# Minibinder design against a Cytophagales response regulator receiver domain-containing protein

Target sequence: MNEANTVIYMADDDADDRYFMRLSLQHVYSSVTIVEAMDGPELLALLGNWSQTPKAQPIQVILLDMNMPKLNGLETLRALKANPLLRHIPAVILSTDAQPAQIAIAYQTGASQYLEKPVSYSGLDQIAQTIRSYYIANRID

Starting binder sequence: MSILDRMTDEELEDFLARTRRDIRFAKEAGAPPDTVALMERVARVLFREIDEAFARNAERRRRGLPPPR

All structures and binding effects described here come from computational prediction, and none was measured in a laboratory.

## Positions along the binder's helices

Candidate 1 swaps F to Y at position 15, in helix 1, and M to Q at position 39, in helix 2. The starting design has no reliable placement on the target, so neither old residue has known partners. The candidate ranks worse and is dropped. Its placement is also uncertain, leaving no contacts to explain the result.

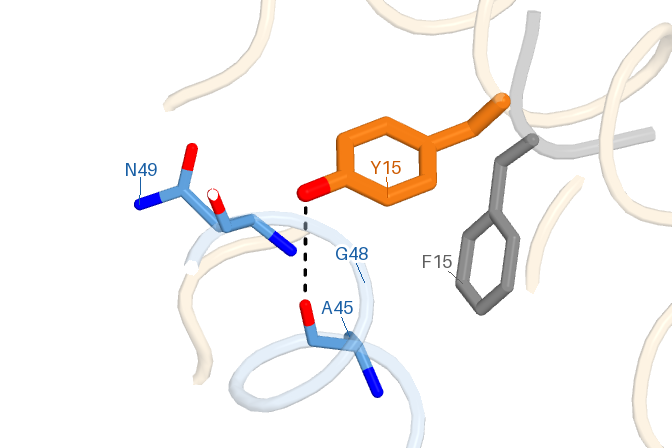
F to Y at position 15 near target A45, G48 and N49, with the old binder laid onto the new pose (old side chain gray, new one orange, target residues blue). Here and below, any dashes link polar atoms that lie close in one sampled model; some don't hold up in repeat predictions, and the text doesn't count them.

Candidate 2 changes E to R at position 11 and D to I at position 22, two helix 1 acids with no assignable contacts. Computed binding goes down, and the start remains the current lead. The binder is still not reliably docked, so the cause is unclear.

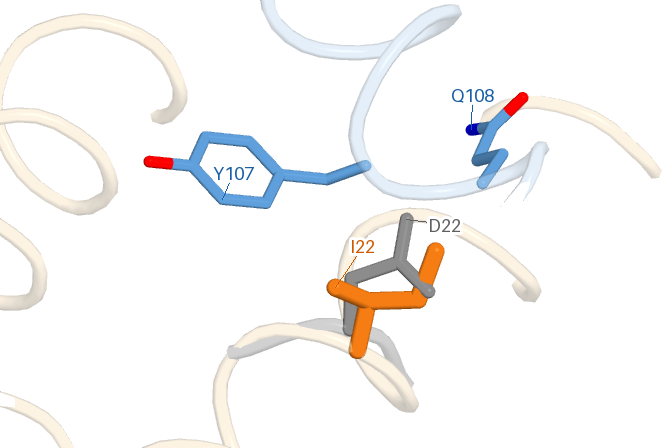
D to I at position 22 near target Y107 and Q108, with the old binder laid onto the new pose.

Candidate 3 pairs M to L at position 1, at the binder's N-terminus, with F to Y at position 15. Again the old contacts are unknown. Predicted binding is essentially unchanged, and neither swap is kept. These conservative changes leave the binder's position unresolved.

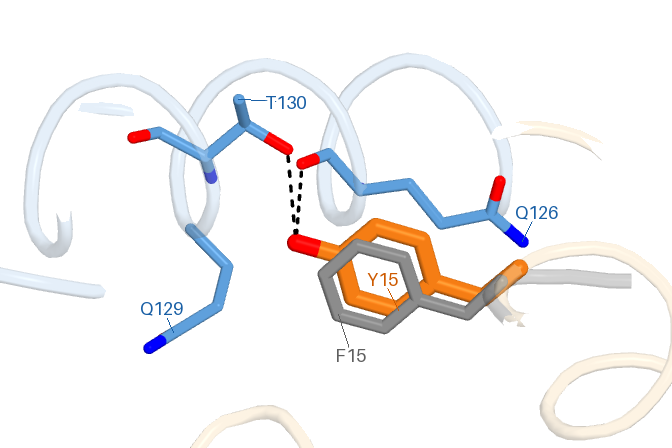
F to Y at position 15, with target Q126, Q129 and T130.

Candidate 4 swaps L to K at position 16, in helix 1, and L to Q at position 38, in helix 2. Neither leucine has established partners. Predicted affinity rises, and this becomes the current lead. The binder now has a definite placement, with Q38 brushing target Y134 and N138 and K16 making no lasting contact. So little contact hardly explains the gain. Removing exposed hydrophobic side chains may discourage competing orientations, but the two swaps cannot be separated.

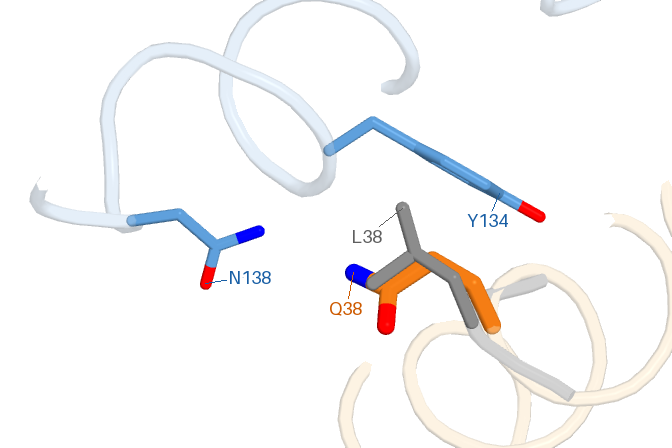
L to Q at position 38, with target Y134 and N138.

## The face toward target Q126 and Y134

Candidate 5 changes R to Q at position 6 and F to M at position 15. The binder's R6, in the N-terminal loop, has no stable partner, while its F15 rests against Q126 and Q129 on a target helix. Computed binding goes down sharply, and the current lead stays. The variant can no longer be placed reliably. A flexible methionine may cover the glutamines less well than a flat ring, though the loop swap could contribute.

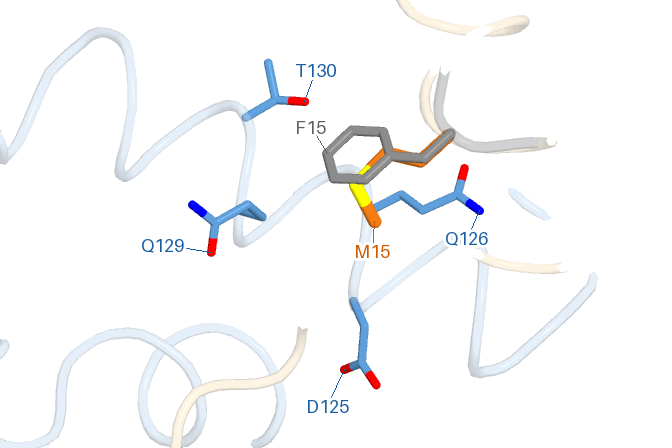
F to M at position 15 with target D125, Q126, Q129 and T130, the variant laid onto the earlier design's pose.

Candidate 6 makes the swaps D to T at position 22, M to K at position 39 and V to A at position 42. The binder's D22 grazes target L115, its M39 grazes target Y107, and its V42 lies against target S133 and Y134. The set is predicted to be very damaging and is discarded. The docking becomes uncertain. Plausibly, alanine leaves a gap and lysine brings a charge into an enclosed spot, but neither is tested alone.

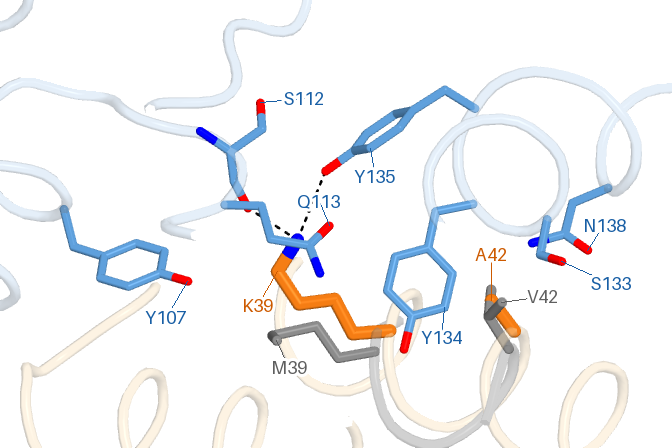
M to K at position 39 and V to A at position 42, with target Y107, S112, Q113, S133, Y134, Y135 and N138.

Candidate 7 combines F to Y at position 15, F to L at position 25 and M to Q at position 39. Beforehand, the binder's F15 sits on target Q126 and Q129, its F25 in helix 1 meets target I103, and its M39 only skims target Y107. Predicted binding is greatly improved, and all three swaps enter the current lead.

The new Y15 keeps the ring's contacts and adds hydrogen bonds to target T130 and to the backbone of Q126 and T130. L25 still meets target I103. Q39 hydrogen-bonds to target Y107 and the S112 backbone, nestles against Q113 and Y134, and bonds to Y134 through its own backbone. The hydroxyl and amide probably satisfy polar groups that the old side chains could not. Yet the same swaps at 15 and 39 rank worse in candidate 1, so any benefit seems to depend on K16, Q38 or L25 being present.

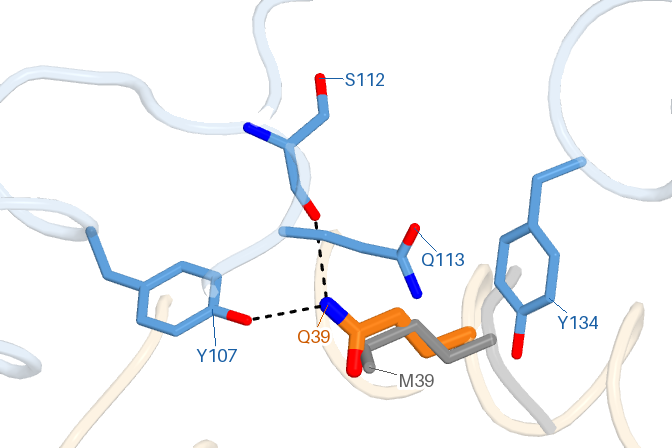
M to Q at position 39, with target Y107, S112, Q113 and Y134.

Candidate 8 swaps R to Q at position 18 and I to Y at position 23, both in helix 1. The arginine lightly contacts target P118, G123 and Q126, and the isoleucine just reaches target Y134. Predicted affinity falls steeply, so the current lead is retained. No dependable placement remains. Such faint old contacts explain little, although the bulky tyrosine could crowd the neighboring interface.

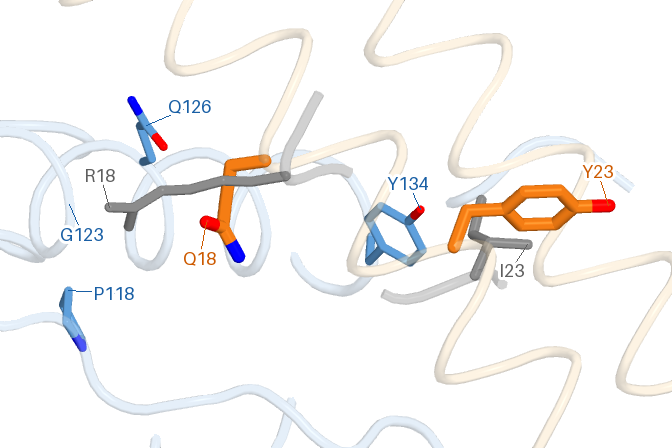
R to Q at position 18 and I to Y at position 23 with target P118, G123, Q126 and Y134, the variant laid onto the earlier design's pose.

## The binder's loops and the contacts beside them

Candidate 9 changes I to M at position 3 and G to Q at position 30. The binder's I3, in the N-terminal loop, leans on target H27, V28 and Q129. Its G30, in the turn between the helices, makes a backbone hydrogen bond to target Q108. The candidate ranks worse and is set aside. M3 keeps target H27 and V28 but trades Q129 for D125, and Q30 has no persistent contact. The turn may need a backbone shape that glycine adopts most easily.

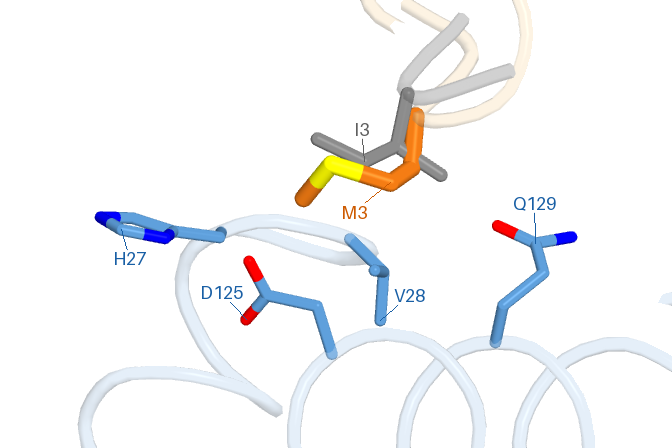
I to M at position 3, with target H27, V28, D125 and Q129.

Candidate 10 pairs R to Q at position 18 with A to K at position 31. The binder's R18 skims target P118, G123 and Q126, and its A31, in the turn, sits against target Y107. Predicted binding is strongly reduced, and the current lead holds. The binder loses its defined position. Lysine may be too long for the space beside the target tyrosine. Losing R18 is also a suspect, since candidate 8 shares that swap, but it is never tried alone.

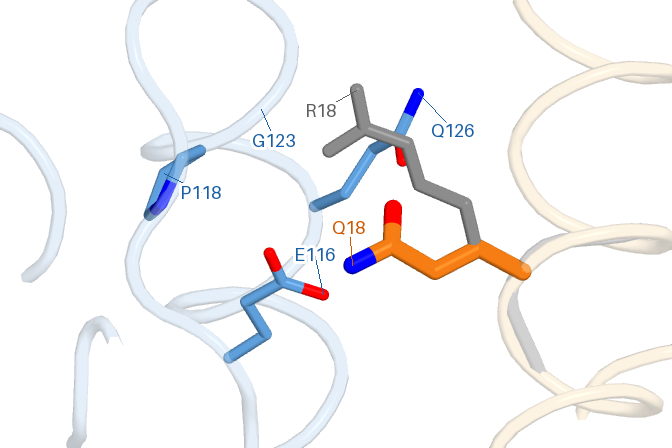
R to Q at position 18 with target E116, P118, G123 and Q126, the variant laid onto the earlier design's pose.

Candidate 11 swaps I to G at position 3 and Y to W at position 15. The isoleucine covers target H27, V28 and Q129. The tyrosine lies on target Q126 and Q129 and hydrogen-bonds to T130 and the nearby backbone. This candidate ranks far worse and is not kept. G3 retains only a faint contact with target Q129. W15 preserves the ring contacts and a bond to target T130 but loses the backbone bonds. Both the uncovered hydrophobic patch and the missing hydroxyl probably matter.

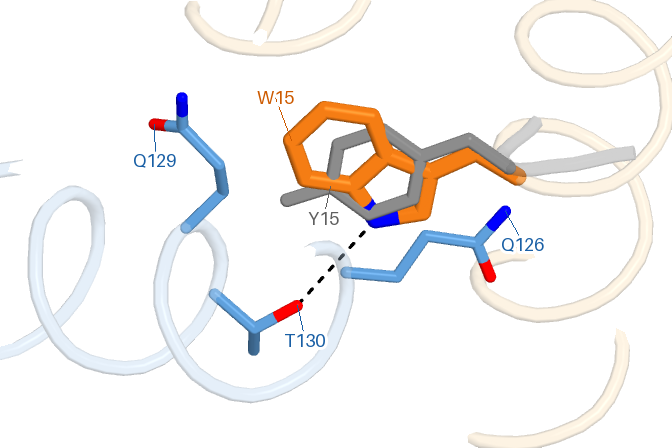
Y to W at position 15, with target Q126, Q129 and T130.

Candidate 12 changes T to V at position 19, in helix 1, and P to A at position 32, in the turn. The old residues make only glancing contact, with target Y134 and Y107 respectively. Computed binding goes down by a wide margin, leaving the current lead in place. The docking is no longer trustworthy. The old contacts do not account for this, though proline may stiffen the turn that faces target Y107.

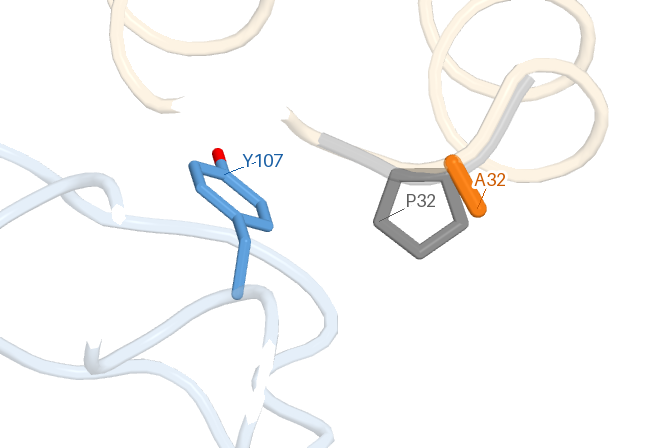
P to A at position 32 with target Y107, the variant laid onto the earlier design's pose.

Candidate 13 swaps R to K at position 6, A to V at position 31 and Q to Y at position 39. In the current lead, R6 hydrogen-bonds to target H27, A31 touches target Y107, and Q39 bonds to target Y107, S112 and Y134 while resting on Q113. The combination is predicted to be severely damaging and is dropped. Its position on the target is unresolved. Tyrosine probably cannot reproduce the amide's bonds in the same space, and valine, like lysine earlier, may overfill position 31.

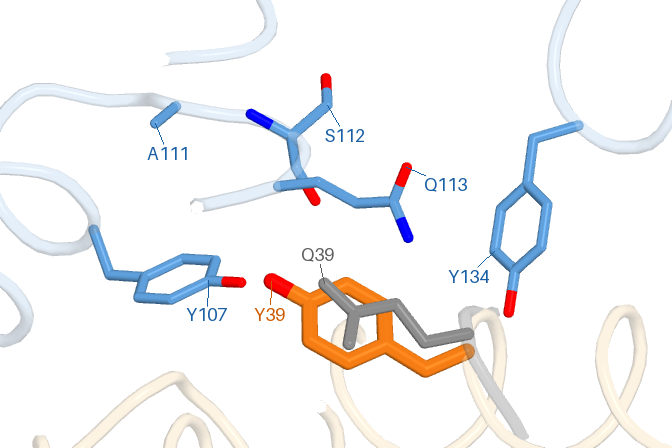
Q to Y at position 39 with target Y107, A111, S112, Q113 and Y134, the variant laid onto the earlier design's pose.

## Around target L115, I103 and Y134

Candidate 14 makes the swaps D to Q at position 22, Q to M at position 38 and A to Y at position 43. The binder's D22 now rests on L115 in a target strand, its Q38 has no consistent partner, and its A43 in helix 2 grazes target Y134. Predicted affinity falls, and the current lead stands. Q22 still meets target L115, M38 gains contact with target Y134, and Y43 only brushes that ring despite its size. The contacts give no clear reason for the decline.

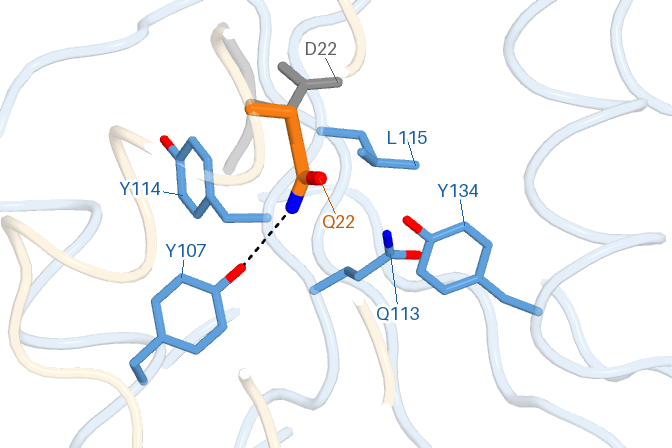
D to Q at position 22, with target Y107, Q113, Y114, L115 and Y134.

Candidate 15 changes L to I at position 25 and E to K at position 49. The leucine lies against target I103, and the glutamate, in helix 2, just reaches target S133. Predicted binding is much reduced, so neither swap is carried forward. I25 still touches target I103, while K49 has no lasting contact. These small differences do not explain the loss. Isoleucine's lower helix preference or the charge reversal could be responsible.

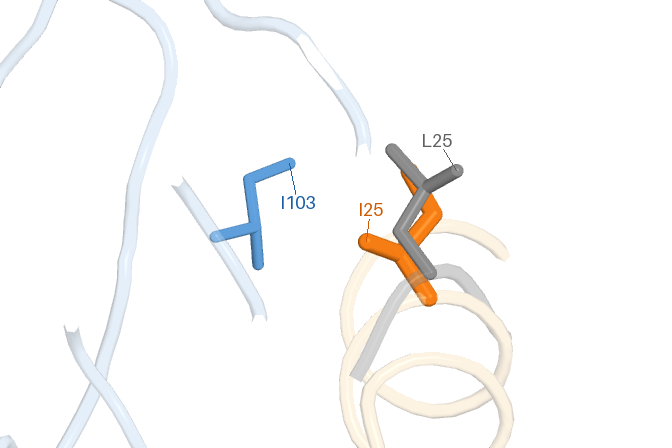
L to I at position 25, with target I103.

Candidate 16 swaps T to I at position 35 and Q to H at position 38, both in helix 2. The threonine sits against target Y107, and the glutamine has no regular partner. Computed binding goes up, and both swaps join the current lead. I35 contacts target S112 as well as Y107. H38 lies against target Y134 and I140 and hydrogen-bonds to the backbone of Y134 and N138. Histidine offers both a ring and polar nitrogens, which may suit this helix end better than leucine, glutamine or methionine, though isoleucine's extra surface may share the credit.

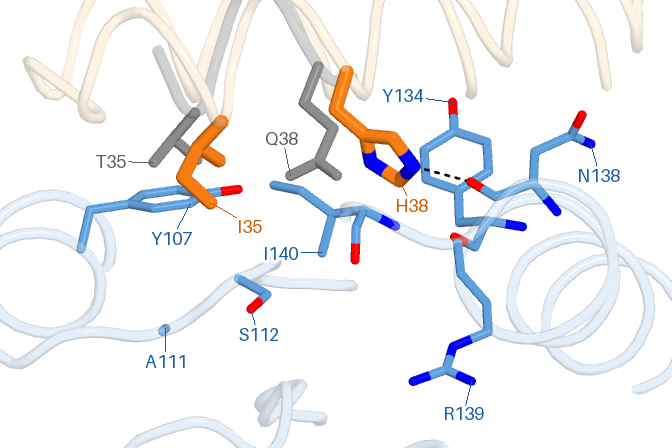
Q to H at position 38 and T to I at position 35, with target Y107, A111, S112, Y134, N138, R139 and I140.

## The complete interface

Candidate 16 is the best design overall, ranking far better than the start and having a confidently predicted interface. It differs from the start at Y15, K16, L25, I35, H38 and Q39.

Final binder sequence: MSILDRMTDEELEDYKARTRRDIRLAKEAGAPPDIVAHQERVARVLFREIDEAFARNAERRRRGLPPPR

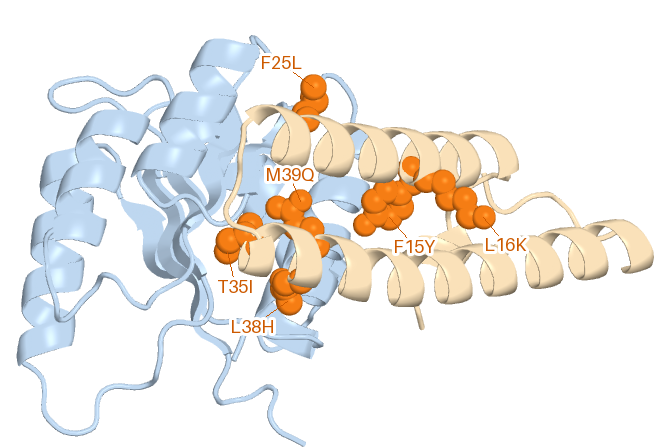
The whole final complex, with the target pale blue, the binder pale orange and the side chains that differ from the start as orange spheres.

The predictions favor a binder that combines close packing with hydrogen bonds to the target's backbone. They favor tyrosine at binder position 15, against target Q126, Q129 and T130, and glutamine at 39, between target Y107, S112 and Y134. That pairing is favored only alongside the other retained swaps. At 38 they favor histidine, reaching target Y134, N138 and I140.

Around these polar anchors, the favored binder has aliphatic side chains: I3 on target H27 and V28, L25 on target I103, I35 on target Y107, and V42 on target S133 and Y134. Its small A26, A29 and A31 let it lie close to the target helix bearing I103 and Y107. Its R6 and D14 add hydrogen bonds to target H27 and Q126, respectively.

Because every swap is tested in combination, the cautions are provisional. The predictions favor avoiding bulk or positive charge at binder positions 31 and 39, smaller side chains at 3 and 42, and methionine or tryptophan at 15. They also favor leaving the binder's R18 and the turn's G30 and P32 in place, even though their direct contacts are modest.